# A nanobody interface on a papain-family peptidase domain

The starting design is a 125-residue nanobody (VHH) that rests its CDR3, CDR2 and one framework face against the target, a peptidase C1A papain C-terminal domain-containing protein from Euteleostomi. All structures and binding effects here are computed, and none has been checked by experiment.

Target sequence: VAITFCLPNGTCHYNPATRAATCSKFVELPYADEAALKDAVANIGPVSVAIDAKQPSFFLYRSGVYDDPRCTGDTNHAVLAIGYGTLDGKDFWLVKNSWGEYFGDKGYIRMSRNKGNHCGIASYGSYPQI

Starting design: EVQLVESGGGLVQPGGSLRLSCAASGVTYRIPASGWFRQAPGKGREFVATHYDIDGDGRTNYADSVKGRFTISRDNAGNSVYLQMNSLRAEDTAVYYCLFIEWDDELNMYEEAYWGQGTQVTVSS

Numbering is sequential along each chain, with no antibody scheme. In CDR3, Y110 lies against target A53, K54, H77 and W99 and forms a backbone-to-backbone hydrogen bond with target N76. Binder I101 and A113 also meet target W99, while binder W103 and M109 touch target N76. CDR2 covers target K54, P56 and F59, and the framework reaches target P56, L60, W99 and Y102. Each variant is built on the best design so far, the incumbent, and compared with it.

## CDR3 around target H77 and W99

The first variant combines L107S, M109Y and Y110Q, and computed binding goes down sharply. In the starting design, binder L107 rests on target F5 and L7, and binder M109 on target N76, H77 and A78. The variant cannot be placed reliably, so its contacts are unknown. Lost nonpolar surface at 107 and 110 is a plausible cause.

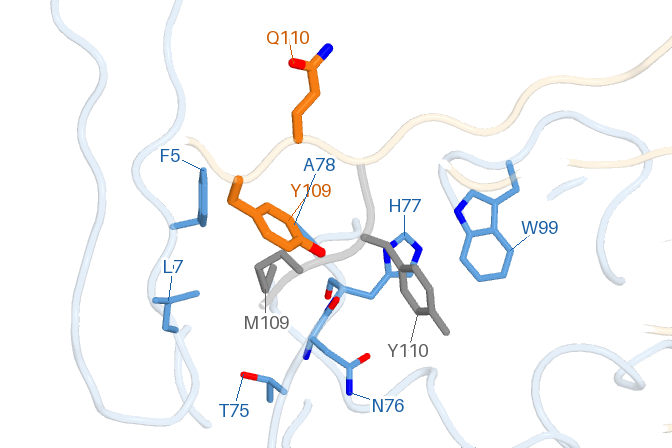
M109Y and Y110Q, laid onto the earlier pose near target N76, H77 and W99, with old side chains gray, new ones orange and target residues blue. Throughout, dashed lines are the polar contacts of just the one model drawn; the text counts only contacts that most of the models share.

With I101G, Y110F and A113L, the nanobody is expected to be a much weaker binder. All three original side chains touch target W99, and the variant has no dependable pose. Stripping one side chain while enlarging another may spoil the fit around that ring. The starting design stays the incumbent.

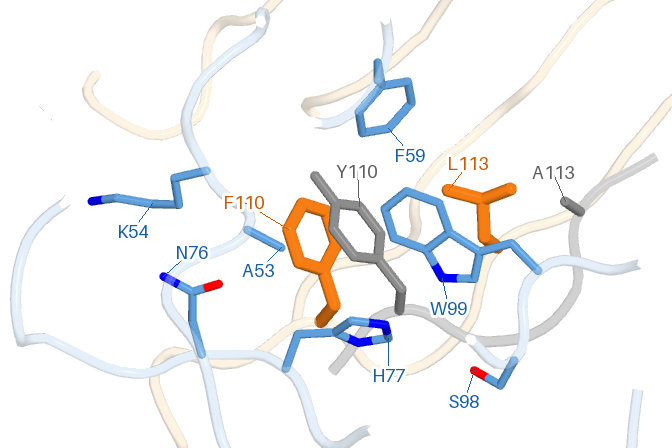
Y110F and A113L beside target A53, H77 and W99.

Y52W, I101V and Y110W together send computed binding up, and this variant becomes the incumbent. Binder W110 keeps the backbone bond to target N76, adds a hydrogen bond to the backbone of target A53 and reaches target F59. Binder W52 extends onto target K54 and Q55, while V101 keeps the isoleucine's partners. The larger ring at 110 may fill its site better, though the swaps cannot be credited separately.

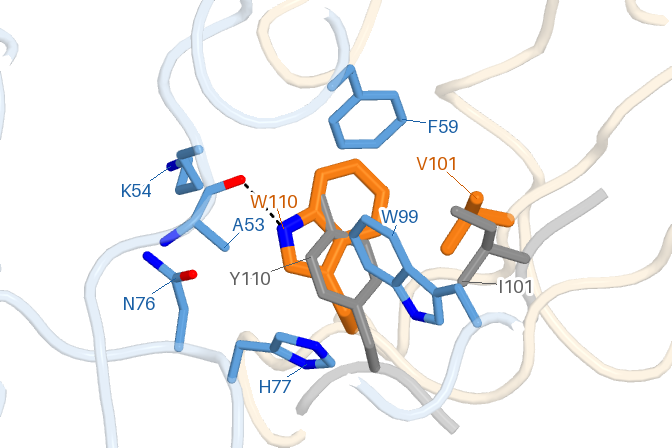
Y110W and I101V with target A53, F59, N76 and W99.

## The CDR2 edge and CDR3 near target N76

R59D alone gives what is expected to be a stronger binder, and it is carried forward. The arginine leans on target P56, whereas the aspartate has no lasting contact, so contacts do not explain the gain. A negative charge might be more comfortable in the neighborhood of target K54.

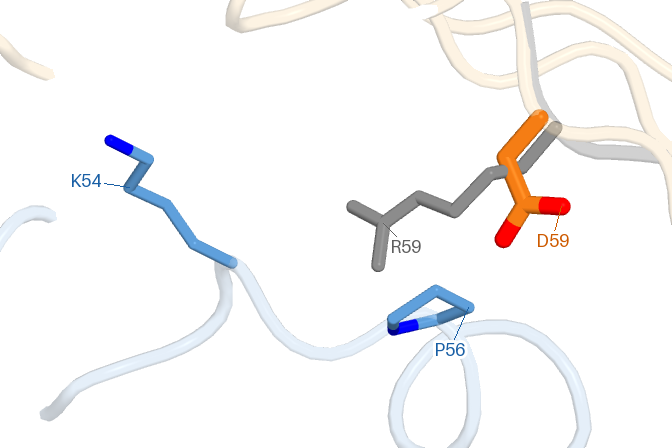
R59D with target K54 and P56.

Computed binding goes down with W110T. Threonine retains the backbone bond to target N76 and hydrogen-bonds to target H77, but it gives up target A53 and W99. The new polar contact apparently cannot make up for the broad indole ring.

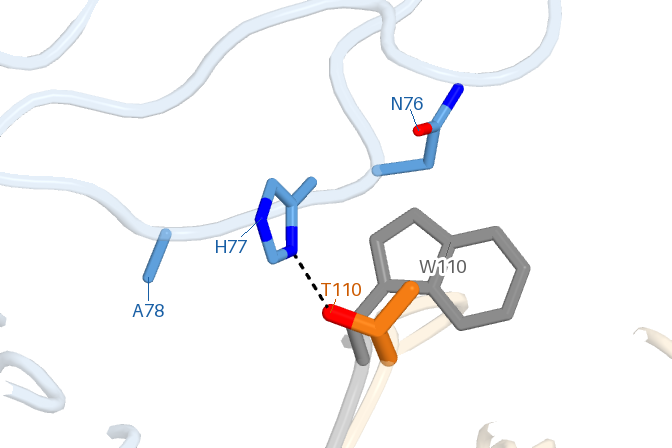
W110T near target N76, H77 and A78, with the old binder laid onto the new pose.

N108E leaves computed binding about the same, and the incumbent stays. The asparagine only grazes target T75 and N76, and the glutamate only N76. A position so loosely engaged probably has little to gain or lose from a charge.

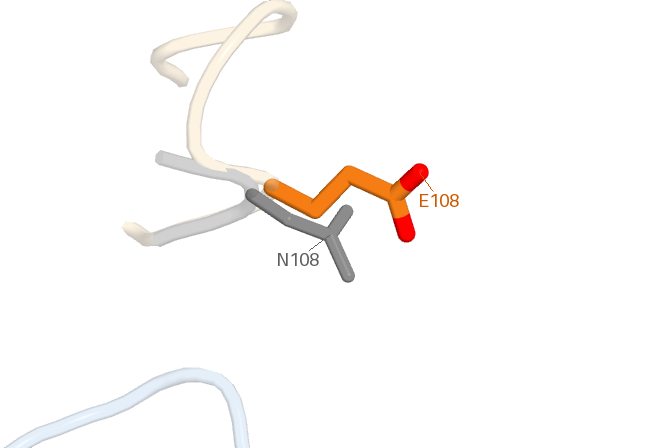
N108E, with no target residue near enough to draw.

## The surface around target F59 and W99

A variant carrying A33V, W52Y and V101I is expected to be a stronger binder and takes over as incumbent. Binder positions 52 and 101 return to their starting residues, and all three positions touch target F59 before and after. Binder Y52 keeps a hydrogen bond to the backbone of target K54, and binder L99 gains contact with target F103. Valine at 33 may help close the nonpolar shell around target F59, but its share is not isolated.

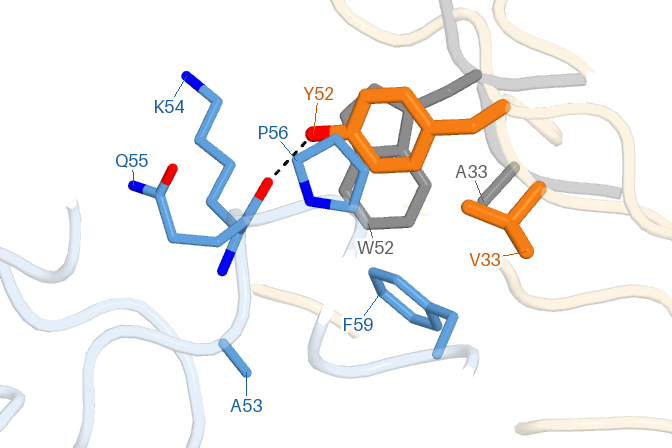
W52Y and A33V with target K54, P56 and F59.

When V33F, I54Q and I101M are made together, computed binding goes down. Each position keeps its partners, and binder M101 even adds target F103. However, binder W110 loses its packing against target N76, and binder E111 its backbone hydrogen bond to target W99. Extra bulk near target F59 may nudge CDR3 out of place.

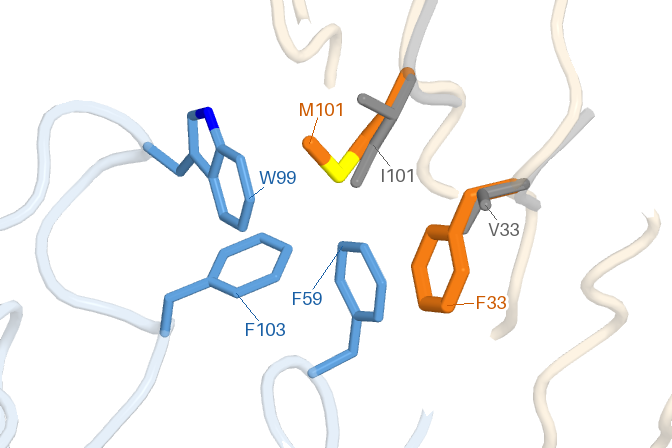
I101M and V33F near target F59, W99 and F103, with the old binder laid onto the new pose.

The single swap W110I is expected to make a far weaker binder. Isoleucine still touches target A53, H77 and W99 and keeps the backbone bond to target N76. It loses the hydrogen bond to target A53 and the packing against target F59 and N76. Hydrophobicity alone seems insufficient here, since tryptophan also offers reach, a flat face and a hydrogen-bond donor.

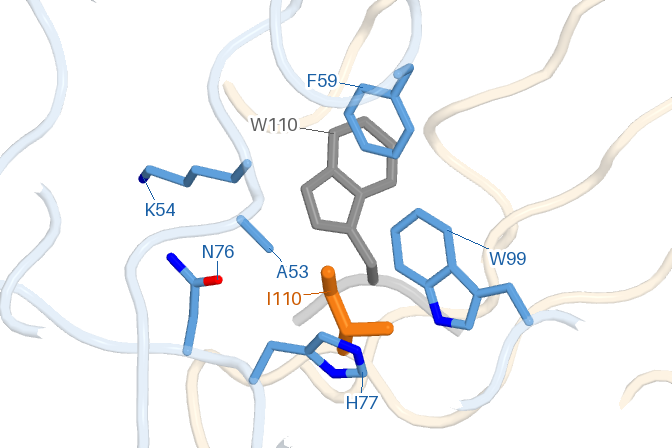
W110I among target A53, F59, N76, H77 and W99.

Computed binding drops steeply with D59R, W110Y and E111K. Binder Y110 hydrogen-bonds to target A53 but no longer reaches target F59, and binder K111 loses the backbone bond to target W99. Binder position 59 only brushes target P56 either way. Two swaps also replace negative charge with positive, one of them undoing an earlier gain, so the loss cannot be pinned on tyrosine alone.

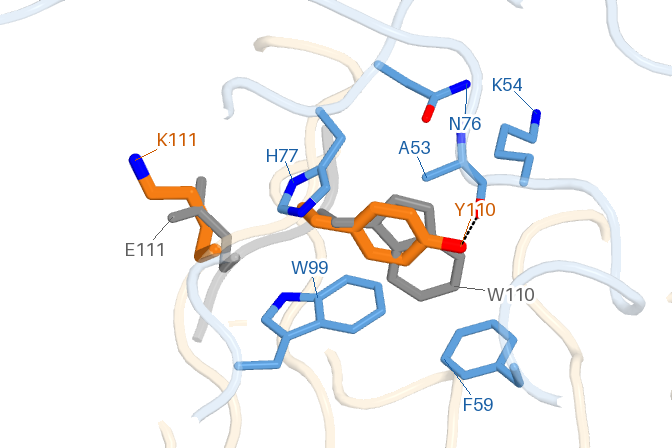
W110Y and E111K with target A53, F59 and W99.

T50Y, W110L and A113F yield what is expected to be a much weaker binder. Binder Y50 gains target P56, and F113 touches target W99 as the alanine does. Leucine at 110, like isoleucine, lacks the bond to target A53 and the contact with target F59. New rings elsewhere do not appear to compensate.

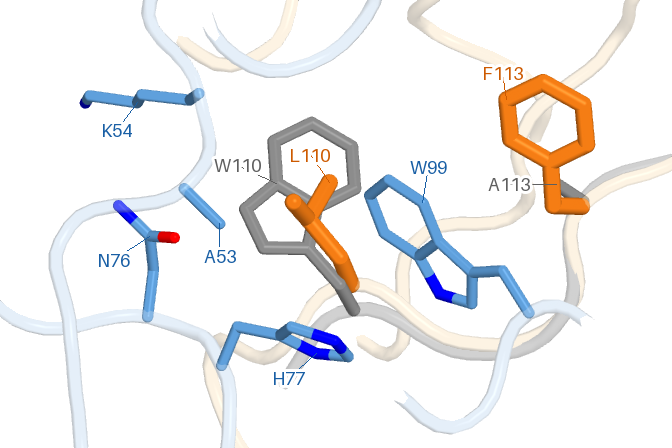
W110L and A113F near target A53, H77 and W99, with the old binder laid onto the new pose.

With Y52F, L99S and N108L, computed binding goes down a long way. Binder F52 stays on target P56 and F59 but, having no hydroxyl, loses the hydrogen bond to target K54. Binder S99 hardly reaches target F103, which the leucine covers, and position 108 remains peripheral. Either lost interaction could contribute.

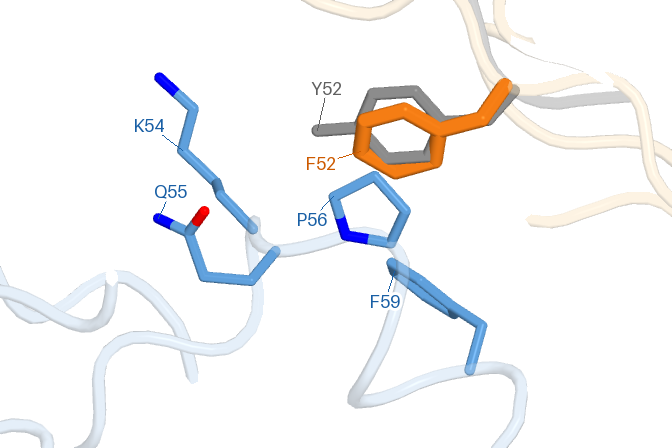
Y52F with target K54, Q55, P56 and F59.

I101Y makes little difference to computed binding and is not kept. Tyrosine touches target F59 and W99 just as isoleucine does, although binder E111 and W115 lose their hydrogen bonds to target W99. The site seems to accept a ring without rewarding it.

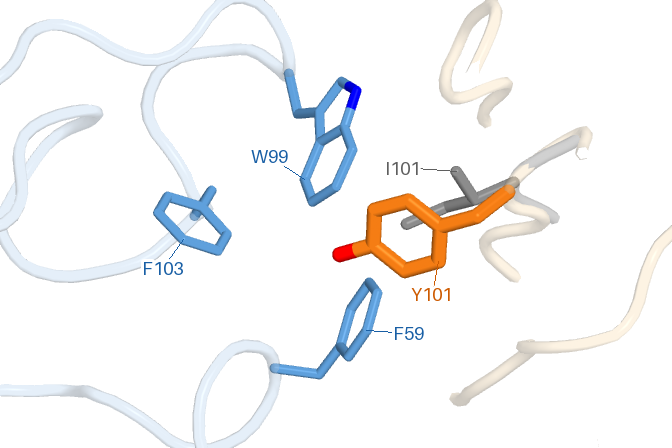
I101Y near target F59, W99 and F103, with the old binder laid onto the new pose.

## Around target K54 and P56

The combination of Y52E, I101P and N108F is expected to be a far weaker binder. No reliable pose emerges, so the new contacts are unknown. Glutamate puts a charge where binder Y52 covers nonpolar target P56 and F59, and proline may distort CDR3 where I101 meets target F59 and W99.

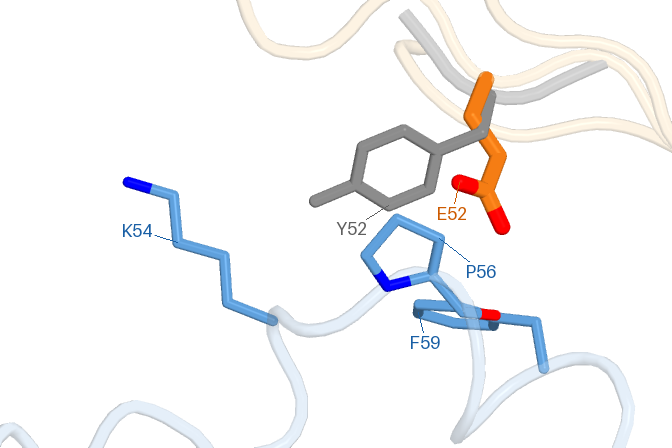
Y52E laid onto the earlier pose beside target K54, P56 and F59.

W103E by itself sends computed binding sharply down. Binder W103 lies against target K54 and N76, whereas glutamate holds no steady contact and the nanobody shifts. Although an acid could in principle pair with that lysine, the ring's packing appears to be what steadies the pose.

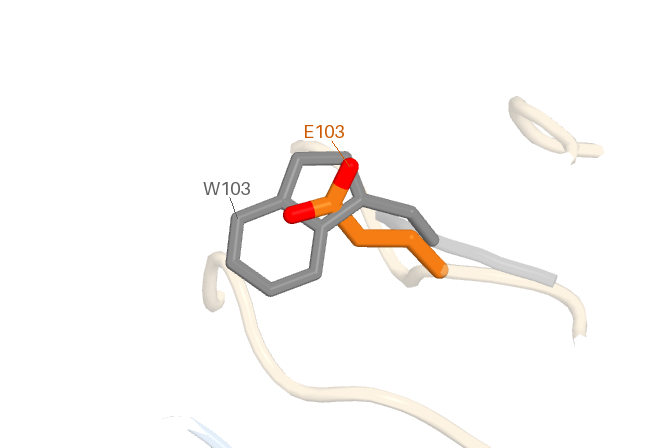
W103E, with the old binder laid onto the new pose and no target residue near enough to draw.

After I54A, the design is expected to be a weaker binder. Isoleucine rests against target K54, and alanine makes no lasting contact. Lysine has a long hydrocarbon stem, and covering it is probably what the larger side chain contributes.

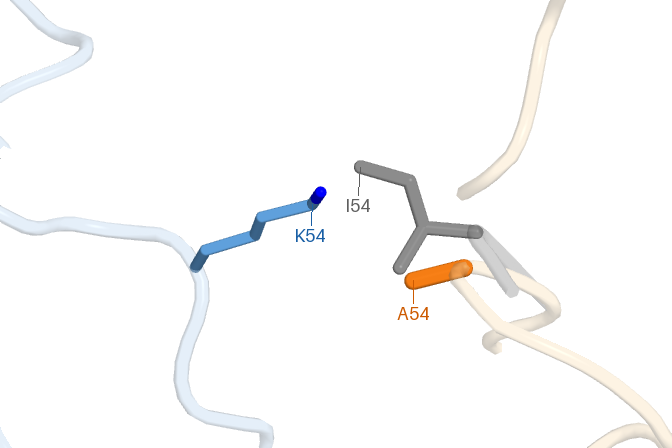
I54A beside target K54.

## The whole interface

The best design overall is the incumbent produced by A33V, W52Y and V101I. It differs from the start by A33V, R59D and Y110W, has a confidently modeled interface and is expected to be a much stronger binder.

Final design: EVQLVESGGGLVQPGGSLRLSCAASGVTYRIPVSGWFRQAPGKGREFVATHYDIDGDGDTNYADSVKGRFTISRDNAGNSVYLQMNSLRAEDTAVYYCLFIEWDDELNMWEEAYWGQGTQVTVSS

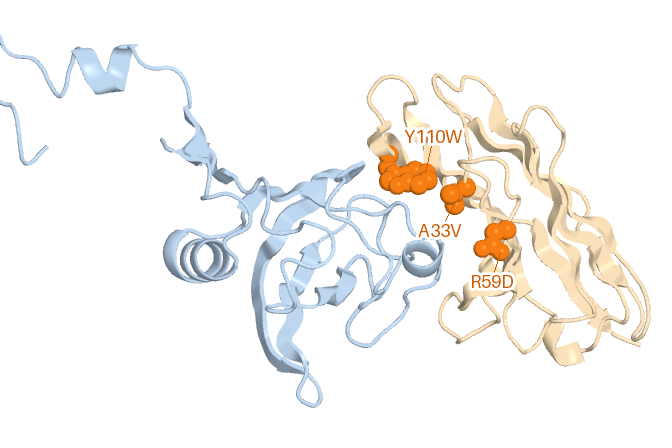
The final complex, with the target pale blue, the binder pale orange and side chains that differ from the start as orange spheres.

The predictions favor two tryptophans in CDR3. Binder W110 spans target A53, F59, N76, H77 and W99, with hydrogen bonds to the target backbone, while binder W103 covers target K54 and N76. Single swaps also support a sizable nonpolar residue at binder 54 and aspartate over arginine at binder 59.

Around target F59, the models favor binder V33, Y52 with its hydroxyl, and isoleucine or tyrosine at 101. The evidence for V33 and Y52, as for keeping binder L99 and E111, comes only from combined swaps. Binder 108 tolerates glutamate. The changes to avoid, on these predictions, are small or aliphatic residues at 110, an acid at 103 and trimming at 54, and, less certainly, an acid at 52 or glycine or proline at 101.